Designing a nanobody against a Bacteroidota N-acetyltransferase domain

The target is an N-acetyltransferase domain-containing protein from Bacteroidota: MKEIPHEIRHNEKNMRFEVEEAGEVAHLEYRLYKGDMALMHTEVPSALEGKGVASALVKYAFAYAAAHHLPVMVYCPYVAAFIQRHPEYQAQVDTKNNRS

The starting nanobody, numbered sequentially along its chain, is: EVQLVESGGGLVRAGGSLRLSCAASLRGLNEGLIIMGWFRQDPGKEREFVAAINSRSGGTSYPDSVKGRFTISKDNARNAVYLQMNNLKPEDTAVYYCAVLDLAVTSDDGQYYWGQGTQVTVSS

Computed backbone of the complex, before any changes:
């Protein structure tokens, strides 16, 4: 099943990437930390489930981070699961800030 | 136009080493927005992820099955990606494909580019 293309809005003030359809808003929250983009939380309203919205938000966040020279930190469970399905994206995940 | 050409496959005994190369023409892609990598496949099965490297940062990723034995590297001047495979096992036998993921494409399937593949056979 193919994912449906979505228009992604970057809400810089609230540090979120968003998809709005029919008055419903899905988003992926991030924070900037030590030169990284930390992906914190993904929220998809039930009305938008099953349309590939969360996956599209994650892909957009990785594209944005790469374009801005930001390694990604993964705190969001959905993003972690996405990487398990697409392990090549792990190459953009920052391992240095997570070392301790 | 994107073109990927693999080389370096062959027959090797278990415990041996091989180095795969991928000559890449990445015309039309933004170097800062790509991940290069290797996948492998047995006939009739789905491709299995083997290694990836972020072209700009040099960050890498490997599954547990090859971690510590395989190393991906790149040569930006030659647009080439390499896979050093050490301590090879019969289960590493497969056709190995060079791949490029274009991060700028965020639609359904993303934008993957594939080479033609090179056979690696590991005898016991």
């Amino acid at each position: 099943m193919k994912e449906i293309p979505h228009e992604i809005r970057h809400n810089e003030k609230n540090m979120r990437f968003e998809v709005e359809e029919a008055g419903e808003v899905a988003h992926l929250e991030y924070r900037l930390y030590k030169g990284d983009m930390a992906l914190m939380h993904t929220e998809v309203p039930s009305a938008l489930e099953g349309k590939g919205v969360a996956s599209a938000l994650v892909k957009y966040a990785f594209a944005y981070a790469a374009a801005h020279h930001l390694p990604v930190m993964v705190y969001c469970p959905y993003v972690a699961a996405f990487i398990q399905r697409h392990p090549e994206y792990q190459a953009q995940v920052d391992t240095k800030n997570n070392r301790s | 136009e994107v073109q990927l050409v693999e080389s370096g496959g062959g027959l090797v005994r278990a415990g041996g080493s091989l180095r795969l190369s991928c000559a890449a023409s990445l015309r039309g892609l933004n170097e800062g927005l790509i991940i290069m990598g290797w996948f492998r496949q047995d006939p009739g099965k789905e491709r299995e992820f083997v290694a990836a490297i972020n072209s700009r940062s040099g960050g890498t990723s490997y599954p547990d099955s090859v971690k510590g034995r395989f190393t991906i590297s790149k040569d930006n001047a030659r647009n080439a990606v390499y896979l050093q495979m050490n301590n090879l096992k019969p289960e590493d036998t497969a056709v190995y494909y060079c791949a490029v993921l274009d991060l700028a494409v965020t639609s359904d399937d993303g934008q993957y580019y594939w080479g033609q593949g090179t056979q690696v056979t590991v005898s016991s």

Every structure here, and every verdict on whether binding rises, falls or holds, is computed rather than measured.

What do the binder mutations A52I, L101R, L103R and Y112F do in round 1? In CDR3, L101 and L103 rest against target Y89. Both A52, in CDR2, and Y112 touch target E88, the tyrosine with a hydrogen bond.

Prediction: The variant comes out far behind the starting design, with no reliable pose. Charged arginines may fit poorly where leucines cover an aromatic ring.

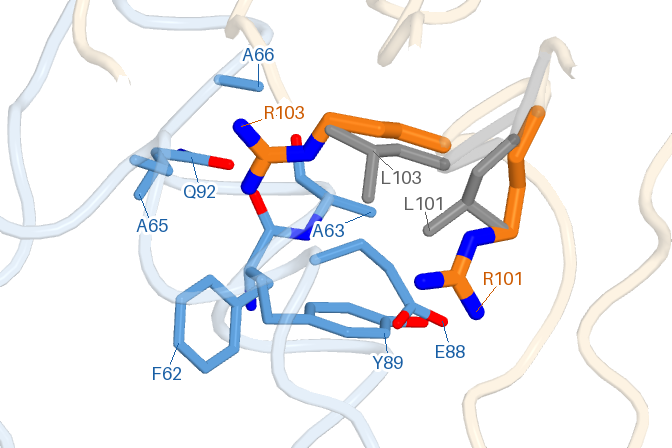
L103R and L101R are overlaid on the starting pose near target E88 and Y89, with old side chains gray, new ones orange and target residues blue. Only one of the repeated predictions is pictured each time, with dashes for its possible hydrogen bonds; the text goes by what most predictions agree on, which may be fewer bonds.

How does round 2 fare with I53R, R56D, D108E and Y112D? I53 grazes target A91, R56 and Y112 hydrogen-bond to target H69 and E88 respectively, and D108 lies by target E3 and K59.

Prediction: It falls far behind, and the model cannot place it with confidence. Aspartate at 112 might be repelled by target E88.

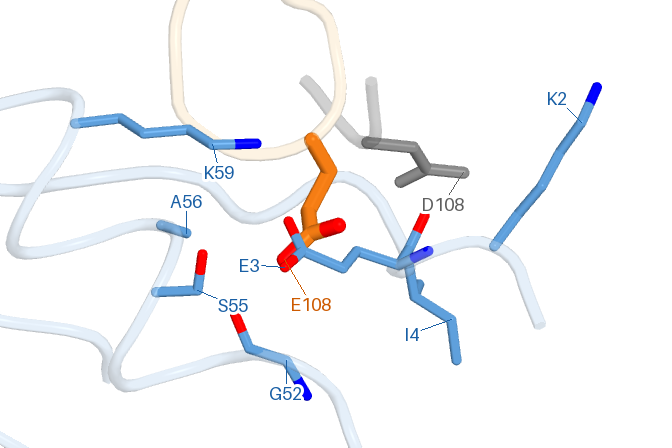
D108E is overlaid on the starting pose near target E3 and K59.

What follows from I35R, N54G, G59S and T106I in round 3? I35, in CDR1, contacts target E88 and A91, N54 and G59 neighbor that alanine, and T106 lies against target K59 and Y60.

Prediction: This design also finishes far behind, without a dependable complex. Arginine may crowd position 35, while glycine removes the side chain at 54.

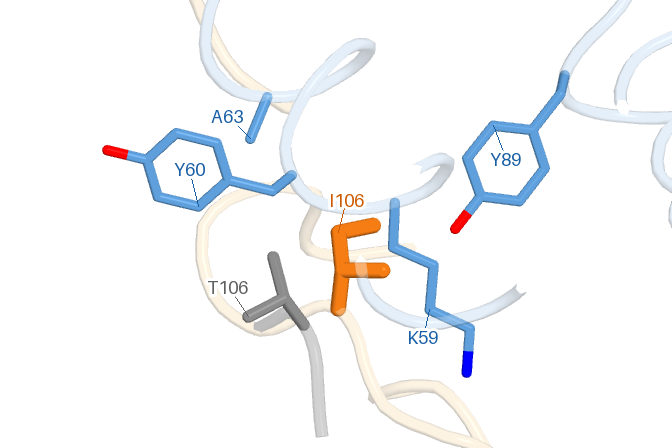
T106I is overlaid on the starting pose near target K59 and Y60.

Round 4 brings G32K, D109S, G110H and Y112S; what happens? G32 brushes target A66, D109 and G110 brush target K59, and Y112 bonds to target E88.

Prediction: The combination ends far behind, its placement uncertain. Serine may be too short to reach target E88.

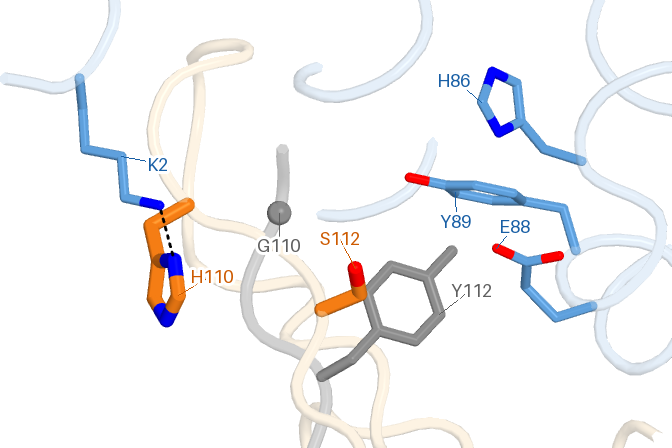
Y112S and G110H appear with target K2, H86, E88 and Y89.

What about G32N, S55L and Q111Y in round 5? G32 skims target A66, while S55 and Q111 have no lasting partner.

Prediction: The variant comes out behind, again lacking a trustworthy pose. The sparse original contacts do not explain why.

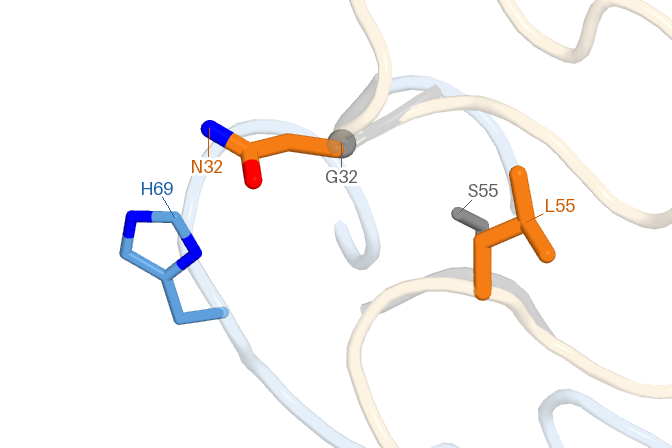
G32N and S55L appear with target H69.

Where do N54L and L101I take round 6? N54 sits against target A91, and L101 against target Y89.

Prediction: The pair comes out ahead and becomes the current lead. L54 now meets target Q92 and I101 meets target E88. Elsewhere, L103 adds target A63, T106 adds target A56, and D108 gains a backbone hydrogen bond to target E3. Nonpolar side chains of these shapes may seat the loops better against the helices, though neither mutation is tested alone.

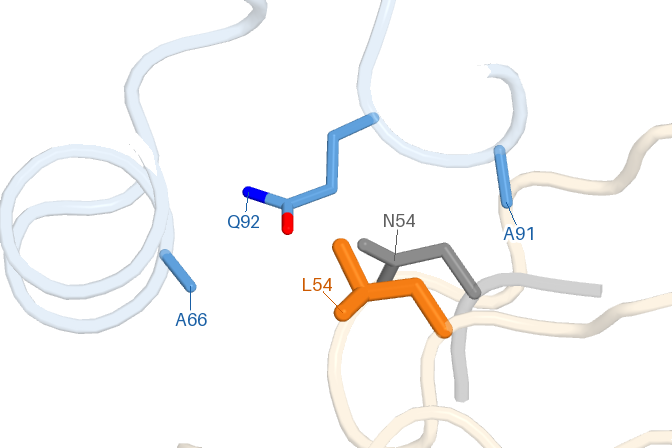
N54L appears with target A66, A91 and Q92.

What do L33I and R56K do to the current lead in round 7? L33 covers target A63, A66 and A67, and R56 hydrogen-bonds to target H69.

Prediction: They come out behind. K56 keeps its bond, but I33 loses target A63, and backbone bonds from S107 to target K59 and from D108 to target E3 disappear. Isoleucine branches nearer the backbone and may cover the alanines less well.

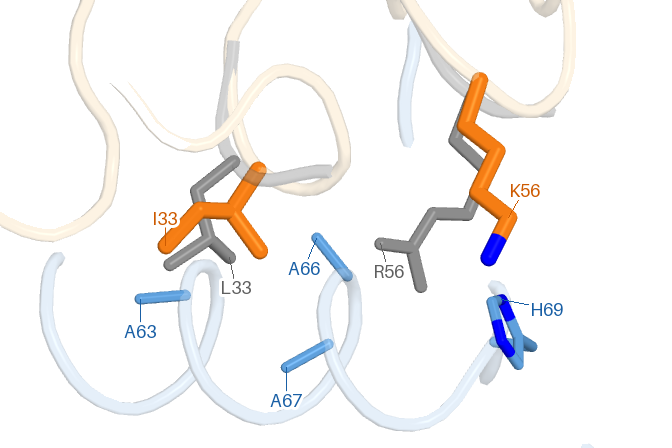
L33I and R56K appear with target A63, A66, A67 and H69.

How do L33F, T60K, L103V and T106I play out in round 8? L33 covers those same alanines, T60 grazes target A91, L103 spans target A63 and Y89, and T106 touches target A56, K59 and Y60.

Prediction: The design drops far behind, with no convincing pose. Phenylalanine may be too bulky at 33, and valine too short at 103.

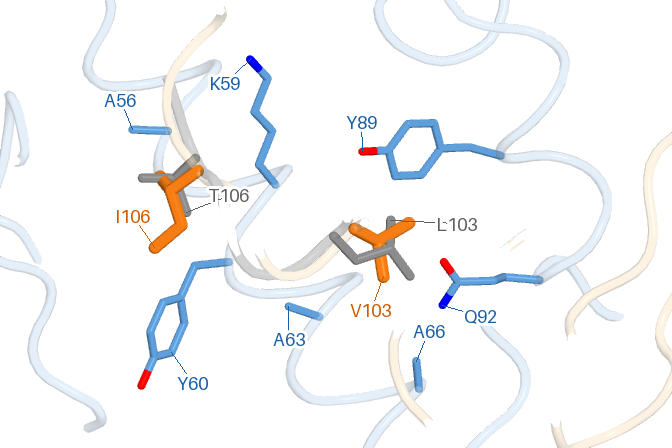
T106I and L103V appear with target K59, Y60, A63 and Y89.

Round 9 tries A52H, R56S, I101K and D109W; with what result? A52 and I101 flank target E88, R56 bonds to target H69, and D109 brushes target K2.

Prediction: It lands far behind and cannot be positioned reliably. As in round 1, enlarging 52 or putting a charge at 101 may disturb a close fit.

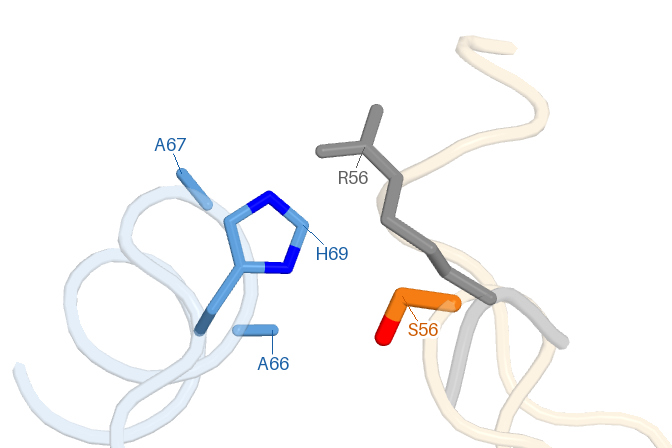
R56S is overlaid on the current lead's pose near target H69.

What comes of D108F, Q111H and Y112F in round 10? D108 forms a salt bridge with target K59, Q111 hydrogen-bonds to target Y89, and Y112 to target H86 and E88.

Prediction: Far behind is the verdict, with the pose unresolved. Phenylalanines supply neither the carboxylate nor the hydroxyl, a plausible cost.

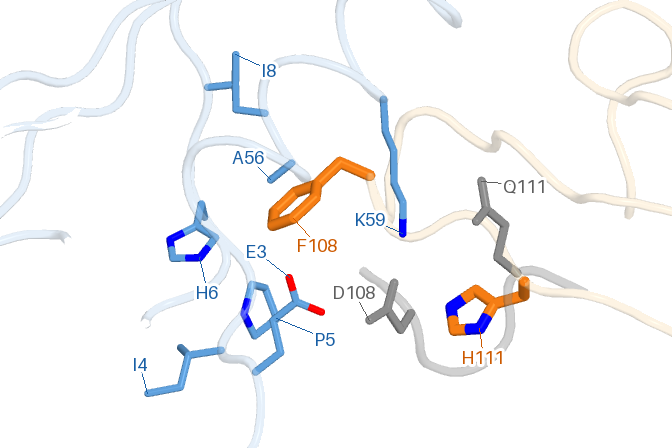
D108F and Q111H are overlaid on the current lead's pose near target E3 and K59.

And S61N, L103K and D108G in round 11? Framework-adjacent S61 touches target Q90 and A91, L103 touches target A63 and Y89, and D108 pairs with target K59.

Prediction: These too finish far behind, without a credible complex. Arginine, valine and lysine at 103 all accompany large losses, suggesting that leucine suits the site, although each comes with other mutations.

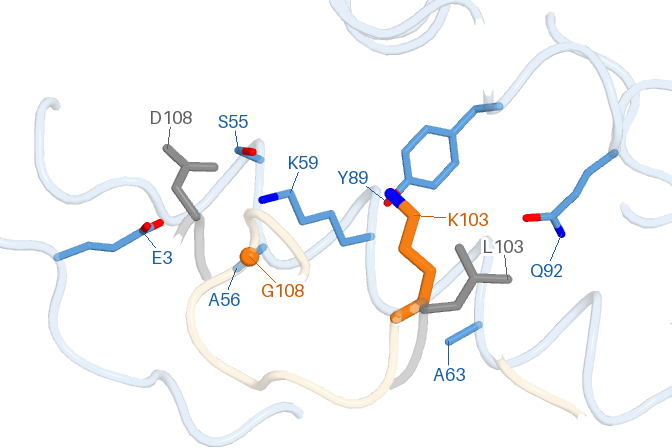
L103K and D108G are overlaid on the current lead's pose near target K59, A63 and Y89.

How does CDR3 respond to V105I, S107Q and Q111Y in round 12? All of these positions meet target K59: V105 lightly, S107 through a backbone bond, and Q111 while also bonding to target Y89.

Prediction: The variant comes out behind. Q107 reaches target P5 and H6 instead, and I105 and Y111 hold no stable contact. T106 leaves target A56, and D108 loses its bonds to target E3 and K59. Larger side chains may displace the loop.

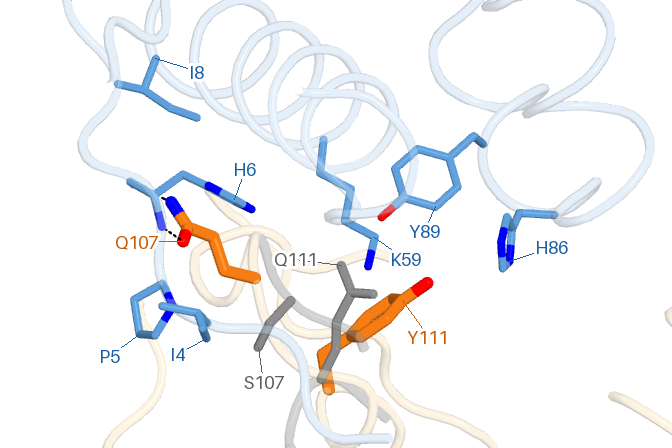
S107Q and Q111Y appear with target P5, H6, K59 and Y89.

What happens with R56Y, G59Y, D108N and Q111M in round 13? R56, D108 and Q111 make polar contacts with target H69, K59 and Y89 respectively, and G59 skims target A91.

Prediction: The design trails far behind, with no firm placement. Lost polar contacts or a crowded position 59 could be responsible.

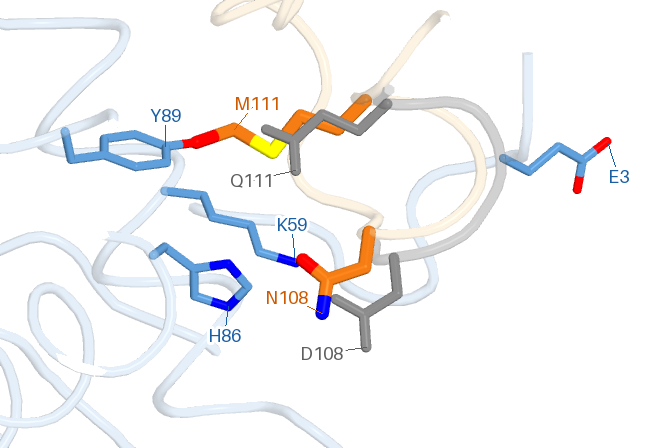
D108N and Q111M appear with target E3, K59, H86 and Y89.

Where does round 14 stand with I35T, G59S and D108N? I35 leans on target E88, G59 grazes target A91, and D108 pairs with target K59 close to the like-charged target E3.

Prediction: It stands far behind, its pose in doubt. Any relief from neutralizing D108 seems insufficient, and threonine offers less nonpolar surface at 35.

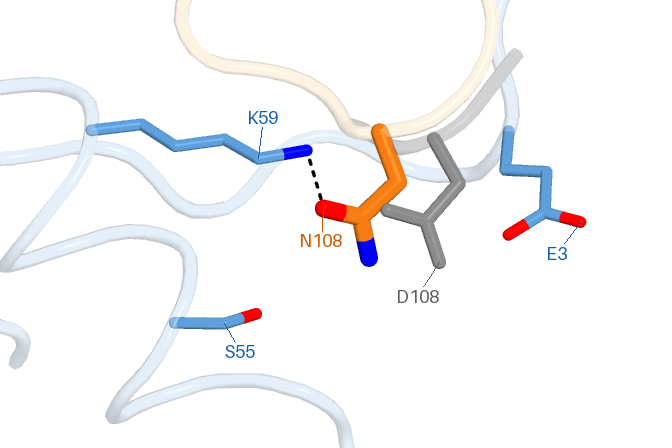
D108N appears with target E3, S55 and K59.

What if round 15 alters those same I35 and D108 contacts, at target E88, E3 and K59, with I35L and D108W?

Prediction: The pair comes out behind. W108 spreads over target E3, K59, F82 and H86 but cannot form a salt bridge, and L35 only skims its neighbors. The backbone bond to target K59 moves from S107 to T106, which leaves target A56. The added bulk perhaps shifts the loop without improving its fit.

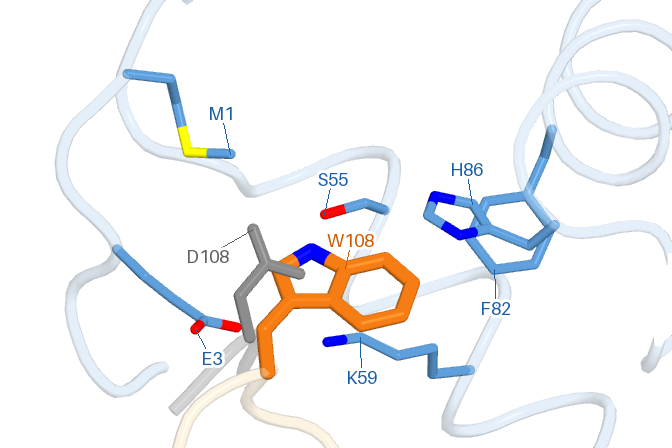
D108W appears with target E3, K59, F82 and H86.

What do M36L, G59P, T106I and Q111N bring in round 16? M36 has no regular partner, G59 brushes target A91, T106 touches target A56, K59 and Y60, and Q111 touches target K59 and Y89.

Prediction: The set comes out ahead and is the new current lead. I106 trades target A56 for I8, and I35 gains target Y89. L36 still has no partner, and P59 and N111 touch only lightly. R56 stops leaning on target H69, and D108 loses its salt bridge and its bond to target E3, so these appear dispensable here. Isoleucine plausibly suits its nonpolar neighbors, and proline may stiffen CDR2. Yet T106I also features in rounds 3 and 8, so its effect may be outweighed by accompanying mutations.

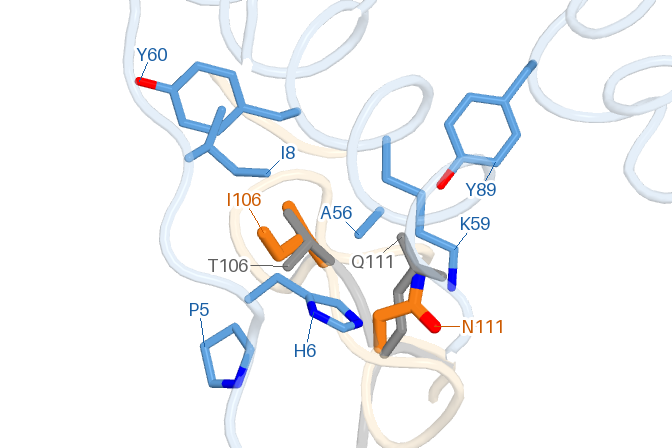
T106I and Q111N appear with target I8, K59, Y60 and Y89.

How do G32D, S107G and Y112K compare in round 17? G32 grazes target A66, the S107 backbone bonds to target K59, and Y112 hydrogen-bonds to target H86 and E88.

Prediction: They come out ahead and are carried forward. K112 forms a salt bridge with target E88, G107 keeps the backbone bond, D32 remains peripheral, and N111 gains a hydrogen bond to target Y89. Lysine offers a complementary charge that phenylalanine, aspartate and serine lack, a likely contribution that is never isolated.

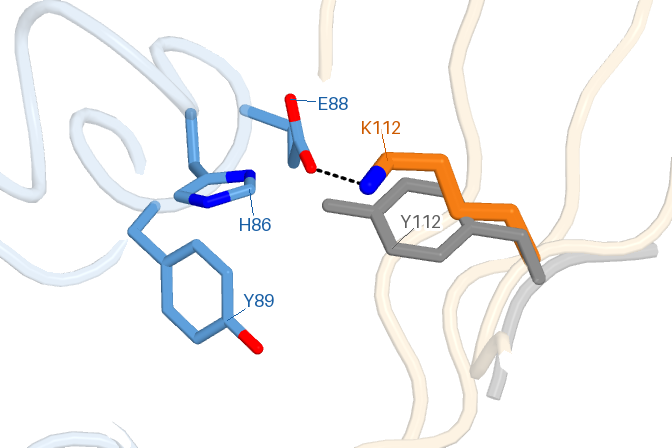
Y112K appears with target H86, E88 and Y89.

What changes with N30D and V105I in round 18? N30 has no consistent partner, and V105 brushes target K59.

Prediction: The variant comes out about level, so the current lead stays. Contacts at both positions are unchanged, probably because they lie at the margin of the interface.

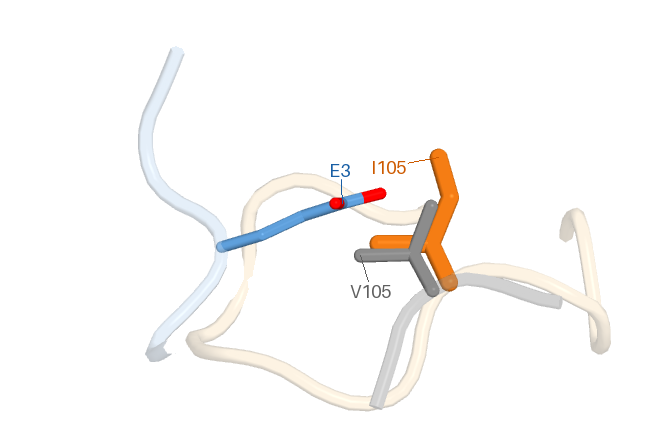
V105I appears with target E3.

The best design combines the mutations of rounds 6, 16 and 17 and comes out far ahead of the start in the prediction, with a confidently modelled interface: EVQLVESGGGLVRAGGSLRLSCAASLRGLNEDLIILGWFRQDPGKEREFVAAILSRSGPTSYPDSVKGRFTISKDNARNAVYLQMNNLKPEDTAVYYCAVIDLAVIGDDGNKYWGQGTQVTVSS

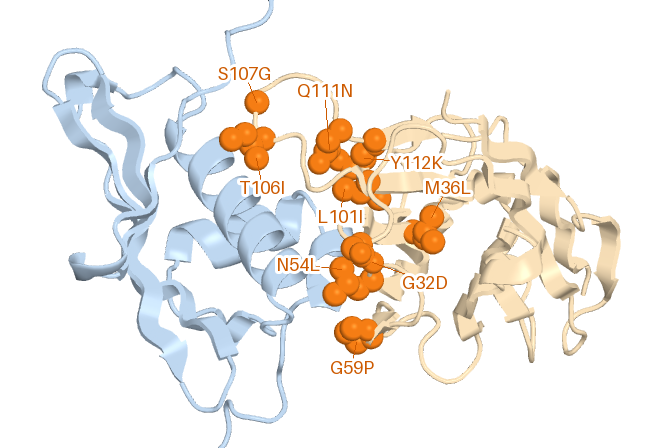
The final complex shows the target in pale blue, the binder in pale orange and the mutated side chains as orange spheres.

What, then, does this target want? The predictions favor nonpolar cover for its helices: binder L33 on target A66 and A67, L103 between A63 and Y89, I106 against I8, K59 and Y60, and L54 on Q92. They favor surrounding target E88 with binder I35, F39, F49, A52 and I101, with K112 supplying a positive charge. Polar support comes from binder D109 pairing with target K2, N111 bonding to target Y89, the G107 backbone holding target K59, and S61 resting by target Q90 and A91.

The predictions disfavor charges at binder positions 35, 101 and 103, and extra bulk at 33, 52 and 107. Every design replacing D108 also falls behind, although its contacts do not fully explain why. Since mutations always come in groups, these preferences remain inferences.